Side-chain replacements in a minibinder against an archaeal WYL domain protein

The target is a WYL domain-containing protein from Archaea.

Target sequence: MTFLTVGFKVWTTLNMSEIICKAIREQKVLEFTYDGHHRKVEPYCHGQSKKGKESLRGYQIAGGSNSRRVPFWRLFTVAKMGNLTLTDETFNGNRPHYNPNDKDLSPIHCNI

Starting binder sequence: MMEKIIKKIEENPGNVLEAARKILKMSKEGEINSEEFIKLLEELIKYLDEEDSDKADATLLKIKDFLKRKIKESQ

Predicted structure:
């Protein structure tokens, strides 16, 4: 991995983190591609996973998944998101079983 | 007992890995004698460790189906 490639990935992830936290603060739905599926996601908690990867705990409300269970909770690795888009669609932030102190994320950068 | 296991996992999306590990430890030390159930828990933990949320959920659905079958068979 070249020095420029490492710097580009860090910058891109920081920018996506700002978009994710804006969506969380404003309670707006995100859209992105992930593992070959289009995803429509209510973002709830953004932080670092136990492996140190920037991640999003979200409630996927539409699109596909490899388990085919939609809607349901998902943990997404930010670096794997393609075409991340902040939409104008709002959500209530009251999906059941949400834990604002997500044990799989530390530190937490932003959450509902 | 097994119904409570599923409920605990699904109601704690922000602590699924630790819950799955705890249940696996209890299953190996306890009276649960189904090798299929233990293998499914180990598969779940593997995908959670890999941070593959889709495959972890697919495995959780297999565990739910297994438990539903066992509950029906015991009635």
């Amino acid at each position: 991995m070249t020095f420029l490639t490492v710097g580009f990935k860090v910058w891109t992830t920081l920018n996506m983190s700002e978009i994710i936290c804006k969506a969380i603060r404003e309670q707006k739905v995100l859209e992105f591609t992930y593992d070959g599926h289009h995803r429509k996601v209510e973002p709830y908690c953004h932080g670092q996973s136990k492996k140190g990867k920037e991640s999003l705990r979200g409630y996927q409300i539409a699109g596909g998944s490899n388990s085919r269970r939609v809607p349901f909770w998902r943990l997404f690795t930010v670096a794997k998101m393609g075409n991340l888009t902040l939409t104008d669609e709002t959500f209530n932030g009251n999906r059941p079983h949400y834990n604002p102190n997500d044990k799989d994320l530390s530190p937490i950068h932003c959450n509902i | 007992m097994m119904e409570k296991i599923i409920k605990k996992i699904e109601e704690n999306p922000g602590n699924v890995l630790e819950a799955a590990r705890k249940i696996l430890k209890m299953s190996k030390e306890g009276e649960i004698n189904s090798e299929e159930f233990i293998k499914l828990l180990e598969e779940l933990i593997k995908y959670l460790d890999e941070e593959d949320s889709d495959k972890a959920d697919a495995t959780l659905l297999k565990i739910k189906d297994f438990l539903k079958r066992k509950i029906k068979e015991s009635q």

Every structure and every verdict on binding here comes from computation, with no experimental measurement behind it.

Trial 1 changes the binder's Pro13 to Gln, and the design ranks far worse than the start. The proline, in the loop after helix 1, rests against target Trp73 and His97, while its backbone hydrogen-bonds to target Arg57. With glutamine, the binder cannot be placed reliably on the target. The rigid ring probably both shapes the loop and suits its aromatic neighbours in a way that a flexible, polar chain cannot.

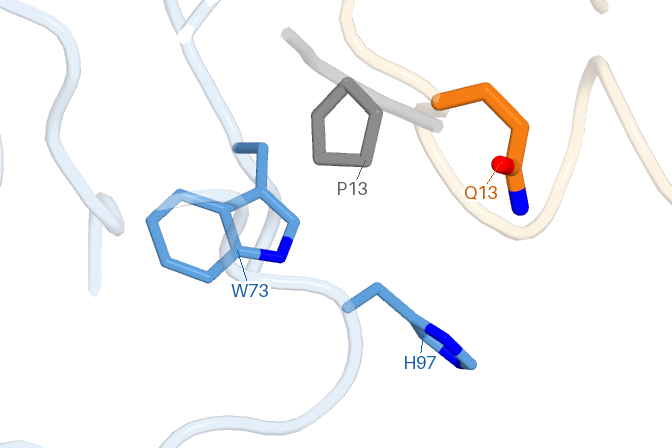
Binder Pro13 to Gln near target Trp73 and His97, with the old side chain gray, the new one orange and target residues blue. The close-ups each come from a single predicted structure, whose polar contacts are dashed; the text follows the consensus of the predictions, so the two can differ.

Trial 2 changes Asp57 to Tyr in the binder's helix 4, and predicted affinity decreases sharply. The aspartate forms salt bridges with target Arg69 and Arg74, hydrogen-bonds to target Ser67 and touches target Phe72. The tyrosine variant gives no dependable model of the complex. A small acid between two arginines is a natural match, which a large neutral ring presumably spoils.

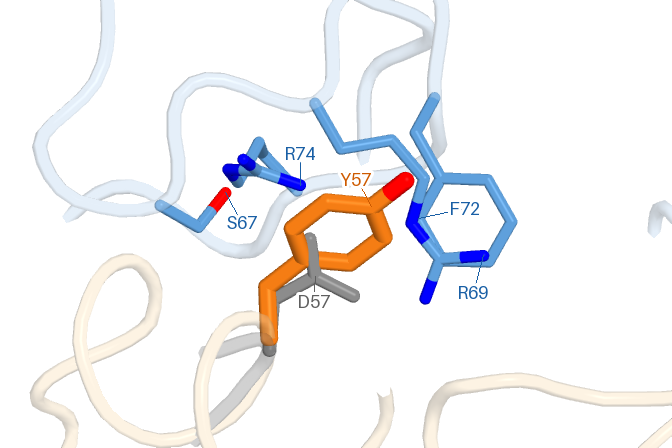
Binder Asp57 to Tyr, laid onto the earlier pose, with target Ser67, Arg69, Phe72 and Arg74.

In trial 3, changing Ala19 to Val in the binder's helix 2 makes the modelled interaction stronger. Neither residue keeps a lasting contact with the target, so the contacts do not explain the gain, although the larger side chain might adjust the binder's internal packing. Val19 is carried forward in the running best.

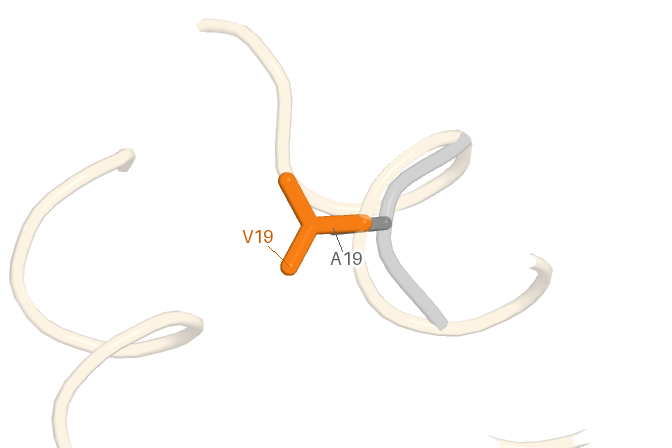
Binder Ala19 to Val, with no target residue near enough to draw.

Trial 4 changes Ser53 to Leu in the binder's helix 4 and is far inferior by the score. The serine lies against target Arg74 and Leu75 and hydrogen-bonds to the backbone of that leucine. The variant has no trustworthy docked arrangement. Leucine lacks a hydroxyl and may also be too bulky for such a close approach to the target's strand.

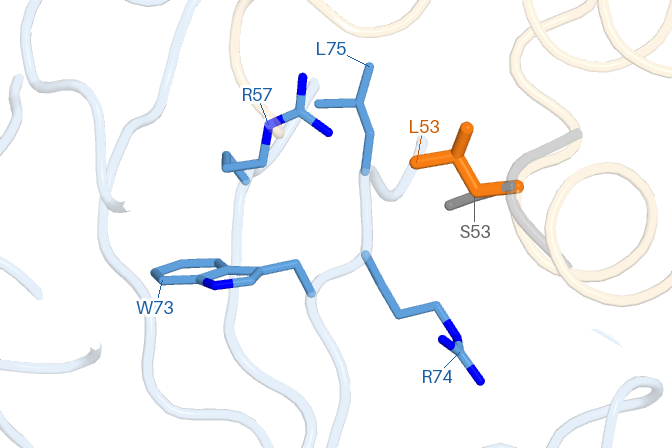
Binder Ser53 to Leu, with target Arg57, Trp73, Arg74 and Leu75.

Trial 5, Ala58 to Leu in the same helix, ranks worse. Alanine touches target Ser67, and leucine reaches target Asn66 as well. However, binder Ser53 loses its packing against target Leu75, and binder Asp57 its packing against target Arg74. The added bulk seems to gain a local contact by unsettling the rest of the helix.

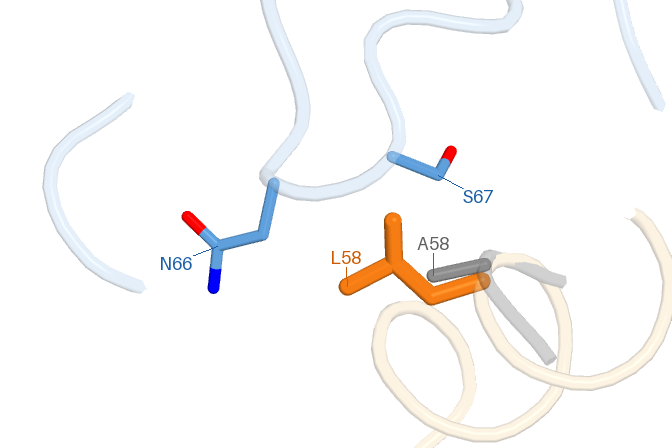
Binder Ala58 to Leu, with target Asn66 and Ser67.

In trial 6, changing the binder's Ser53 to Thr leaves predicted affinity essentially unchanged. Threonine preserves both the packing against target Arg74 and Leu75 and the hydrogen bond to the latter's backbone. Set beside the leucine result, this suggests that the position needs a small residue with a hydroxyl and has room for an extra methyl group. The running best keeps serine.

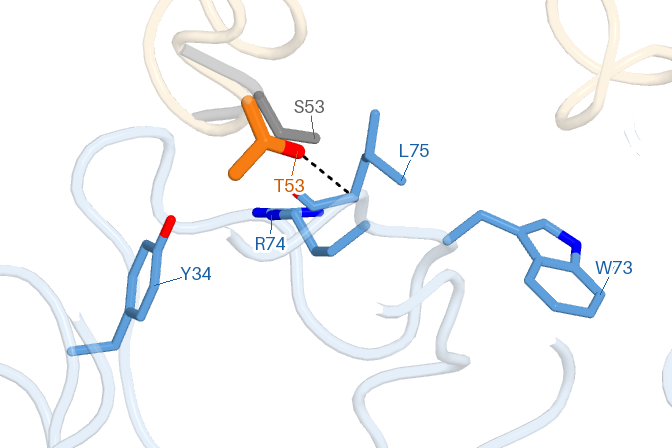
Binder Ser53 to Thr, with target Tyr34, Trp73, Arg74 and Leu75.

Trial 7 changes Gly14 to Ile in the binder's first loop, and predicted affinity increases. Glycine makes a backbone-to-backbone hydrogen bond with target Lys103. Isoleucine instead bonds through its backbone to target Arg57 and nestles against target Arg57, Trp73 and His97. Its branched hydrocarbon probably covers ring surfaces that glycine, having no side chain, cannot reach.

The surrounding contacts shift too. Binder Pro13 now meets target Phe72, binder Asn15 hydrogen-bonds to target Asp104, and binder Leu17 leans on target Lys50. In exchange, binder Glu10 lets go of target Arg69 and Phe72, and binder Glu11 leaves target His97. The trade is favorable even though it costs the salt bridge to that arginine, and Ile14 joins the running best.

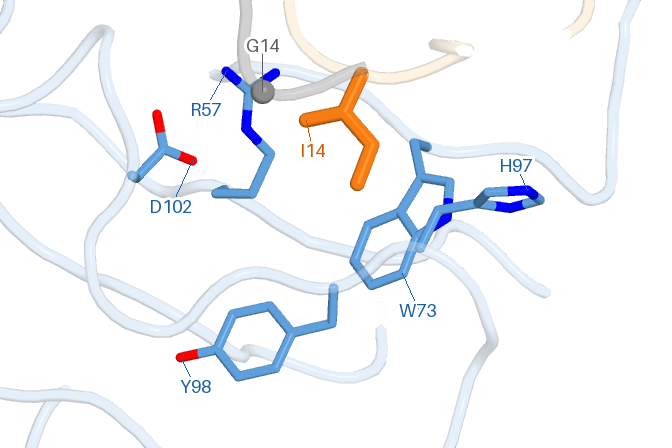
Binder Gly14 to Ile, with the old binder laid onto the new pose beside target Arg57, Trp73, His97, Tyr98 and Asp102.

Trial 8 combines Glu51 to Thr with Asp57 to Met, and the binder ranks far worse. Its Glu51, in the loop before helix 4, hydrogen-bonds to target Ser49 and to the backbone of target Lys51, while its Asp57 pairs with target Arg69 and Arg74. Without the two acids, the binder's placement becomes uncertain. Losing either set of polar contacts could be responsible, and the trial cannot separate them.

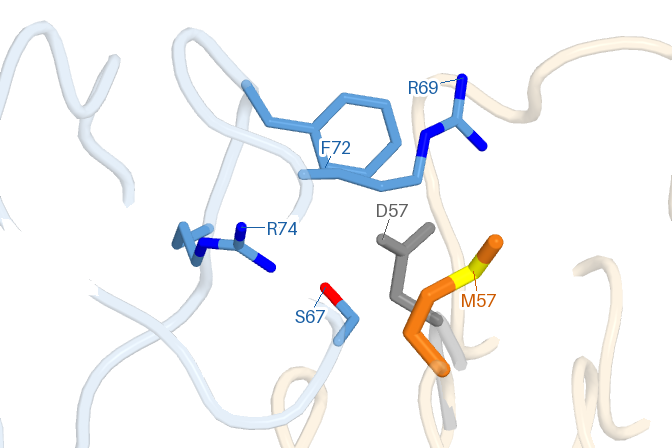
Binder Asp57 to Met, with target Ser67, Arg69, Phe72 and Arg74.

With the binder's Ser53 to Tyr in trial 9, the modelled interaction gets much weaker. Tyrosine still touches target Leu75 but loses the hydrogen bond to its backbone and the contact with target Arg74. New hydrogen bonds form from the binder's backbone elsewhere, while binder Pro13, Leu17 and Asp54 each lose packing. A hydroxyl alone is apparently not enough: it must sit near the main chain, as in serine or threonine.

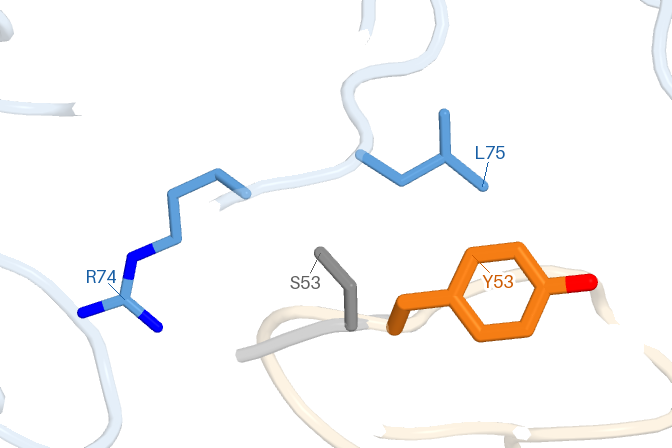
Binder Ser53 to Tyr, with target Arg74 and Leu75.

Trial 10 pairs Asn15 to Val with Ala58 to Leu in the binder, and predicted affinity decreases greatly. The loop asparagine hydrogen-bonds to target Asp102 and Asp104, whereas valine finds no stable partner. The leucine, like alanine, touches target Ser67. Binder Val16 and Leu17 pick up target Asp104, but binder Ile14 and Glu51 each lose a hydrogen bond. Since Leu58 is already unfavorable in trial 5, the loss cannot be assigned to valine alone.

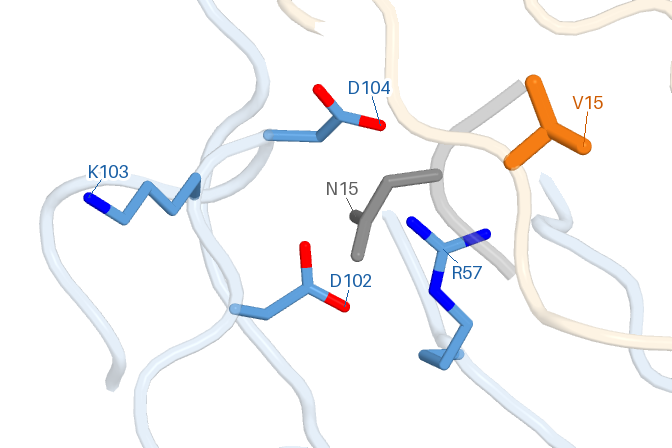
Binder Asn15 to Val, with target Arg57, Asp102, Lys103 and Asp104.

Trial 11 changes the binder's Ile14 to Ser, giving a design far inferior by the score. Serine abandons target Arg57, Trp73 and His97 for hydrogen bonds to target Asp102 and the backbone of target Lys103. Several contacts of the glycine design return, including the salt bridge from binder Glu10 to target Arg69. Nonpolar bulk at position 14 appears to support a better loop arrangement than these polar contacts do.

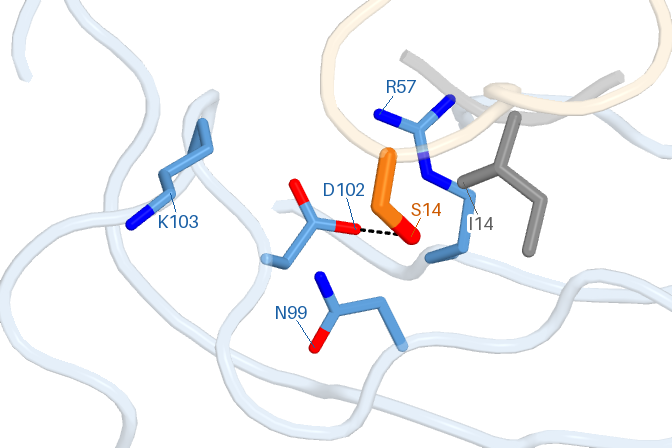
Binder Ile14 to Ser, with the old binder laid onto the new pose beside target Arg57, Asn99, Asp102 and Lys103.

Trial 12, the binder's Asn15 to Leu, ranks much worse. The hydrogen bonds to target Asp102 and Asp104 vanish, and leucine makes no consistent contact in their place. Binder Ile14 also loses its bond to target Arg57 and its contact with target His97, while binder Leu17 leaves target Lys50. As the valine result also suggests, a hydrogen-bond donor facing the target's acidic loop probably holds the neighbouring residues in position.

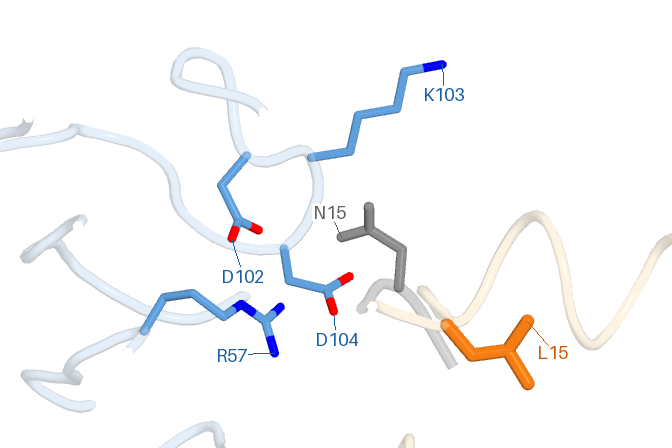
Binder Asn15 to Leu, with target Arg57, Asp102, Lys103 and Asp104.

In trial 13, changing the binder's Glu51 to Asp makes the modelled interaction far weaker. The shorter acid forms salt bridges with target Lys51 and Lys53 but gives up the hydrogen bonds to target Ser49 and the target Lys51 backbone. Glutamate's reach seems to matter more than charge pairing with flexible lysines.

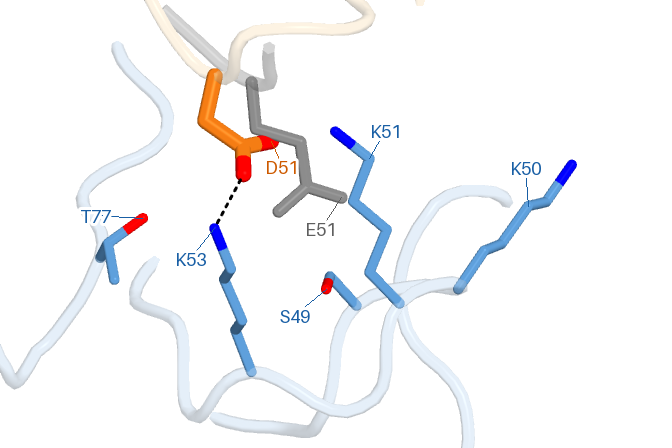
Binder Glu51 to Asp, with target Ser49, Lys50, Lys51, Lys53 and Thr77.

Trial 14 makes two binder replacements, Met2 to Lys in helix 1 and Val16 to Gln in helix 2, and the result is superior by the score. Position 2 has no persistent target contact before or after. Val16 has none either, and glutamine only grazes target Arg74 and Asp104. These faint contacts do not account for the gain, and neither replacement can be credited alone. Both enter the running best.

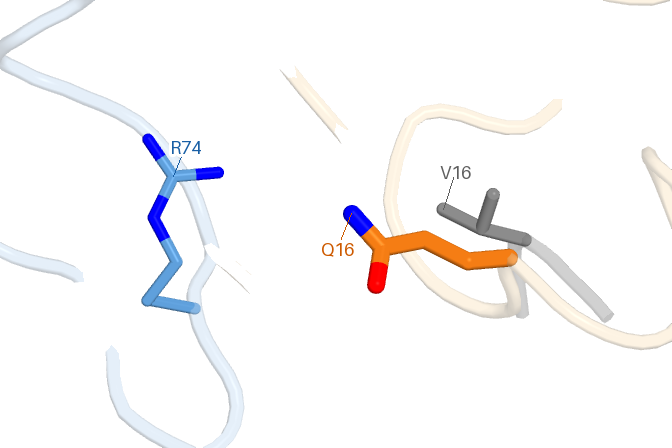
Binder Val16 to Gln, with target Arg74.

Trial 15 changes Asp54 to Glu in the binder's helix 4, and predicted affinity decreases steeply. Both acids form salt bridges with target Arg39 and Arg74, contact target Ser65 and Asn66, and sit near the like-charged target Asp35. Glutamate even adds a hydrogen bond to target Asn66. Across the interface, however, binder Pro13 parts from target Trp73 and His97, and binder Asn15 from target Asp104, as binder Asn12 moves against target Phe72 and Trp73. The longer side chain may shift the whole binder at the first loop's expense.

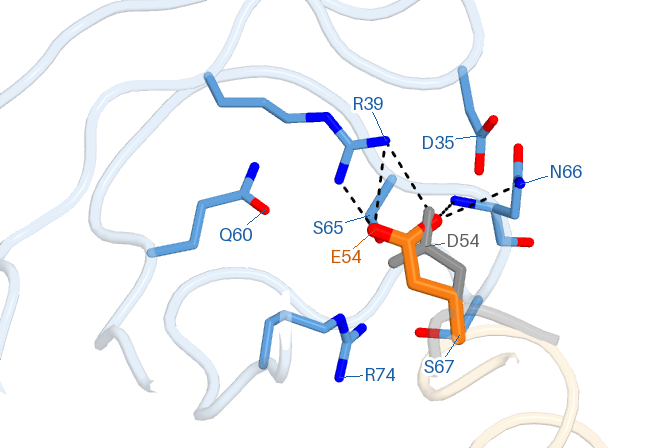
Binder Asp54 to Glu, with target Asp35, Arg39, Ser65, Asn66 and Arg74 among the residues drawn.

Trial 16, the binder's Asp57 to Glu, ranks far worse. Although the charge that pairs with target Arg69 and Arg74 is retained, no reliable complex emerges. The site therefore seems sensitive to side-chain length, with aspartate placing its carboxylate at a suitable distance from both arginines and target Ser67.

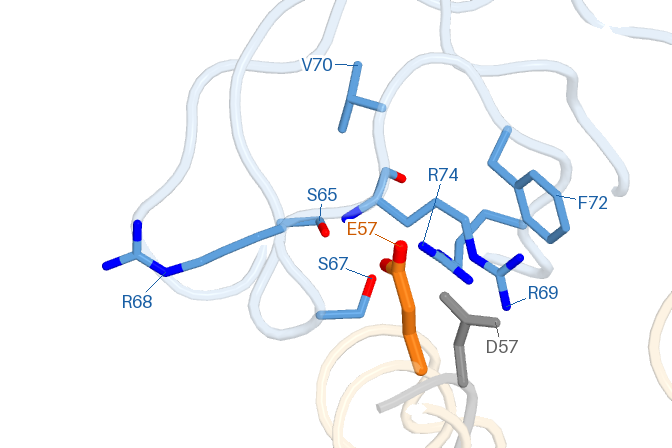
Binder Asp57 to Glu, laid onto the earlier pose, with target residues including Ser67, Arg69, Phe72 and Arg74.

Trial 17 combines Lys55 to Gln with Asp57 to Phe in the binder's helix 4, and the modelled interaction gets weaker. Lysine only brushes target Asn66, and glutamine adds an equally faint contact with target Ser67. Phenylalanine lies against target Arg69 and Phe72 but forfeits the aspartate's salt bridges and hydrogen bond. Meanwhile, binder Gln16 gains hydrogen bonds to target Arg57 and the backbone of target Trp73. These contacts may soften the loss, though the paired replacements leave it unclear why this variant suffers less than the tyrosine one.

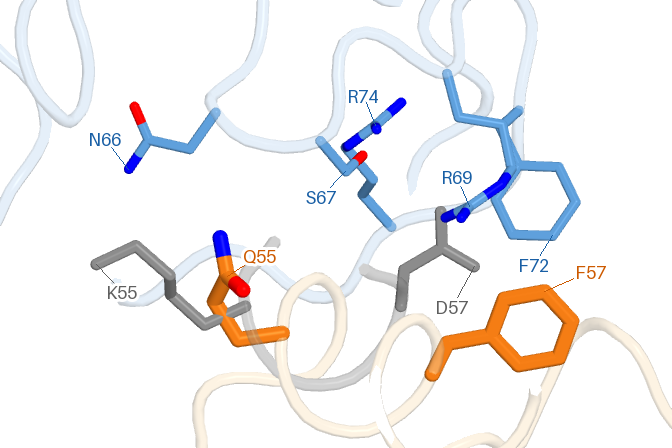
Binder Asp57 to Phe and Lys55 to Gln, with target Asn66, Ser67, Arg69, Phe72 and Arg74.

Trial 18 joins Ala58 to Leu with Leu61 to Arg in the same helix and is far inferior by the score. Position 58 still touches target Ser67, while position 61 trades packing against target Arg69 for a hydrogen bond to the target Ser67 backbone. Binder Ile14 slips from target His97 to Tyr98, binder Asn15 loses target Asp104, and binder Leu17 loses target Lys50. Bulk at 58 and a positive charge near target Arg69 could both contribute.

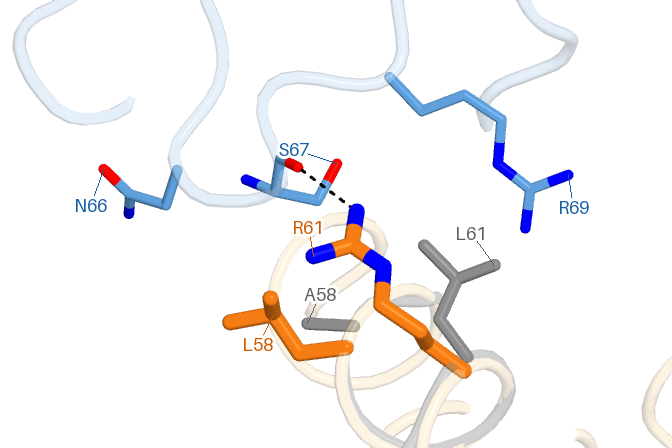
Binder Ala58 to Leu and Leu61 to Arg, with target Asn66, Ser67 and Arg69.

The overall best is the design from trial 14, carrying Met2 to Lys, Gly14 to Ile, Val16 to Gln and Ala19 to Val. It ranks far better than the start, and its interface is predicted with confidence.

Final binder sequence: MKEKIIKKIEENPINQLEVARKILKMSKEGEINSEEFIKLLEELIKYLDEEDSDKADATLLKIKDFLKRKIKESQ

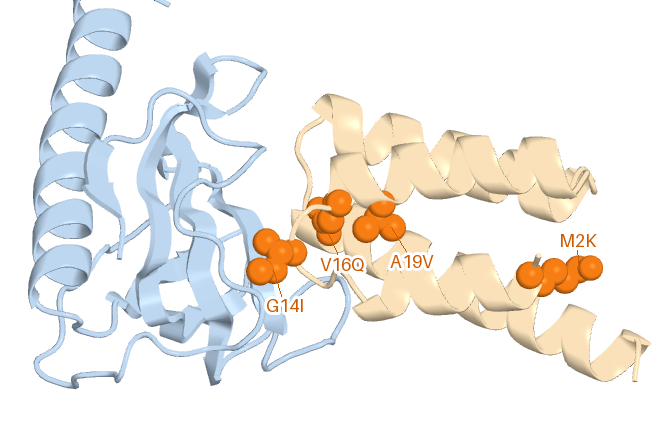
The final complex, with the target pale blue, the binder pale orange and side chains that differ from the start as orange spheres.

The predictions favor a binder that holds this target through two regions. In the binder's first loop, they favor proline at 13 and a nonpolar side chain such as isoleucine at 14, both against target Trp73 and His97, followed by asparagine at 15 to bond with target Asp104. In and just before helix 4, they favor glutamate at 51 to reach target Ser49, serine or threonine at 53 for the backbone of target Leu75, and aspartates at 54 and 57 facing target Arg39, Arg69 and Arg74. Alanine suits 58 and, less certainly, leucine suits 61.

By the same predictions, the binder should avoid bulk at 53 or 58, a small residue at 14, a hydrophobic one at 15 and loss of the acid at 57. Even swapping aspartate and glutamate at 51, 54 or 57 is costly, so each acid needs to match its site in length as well as charge.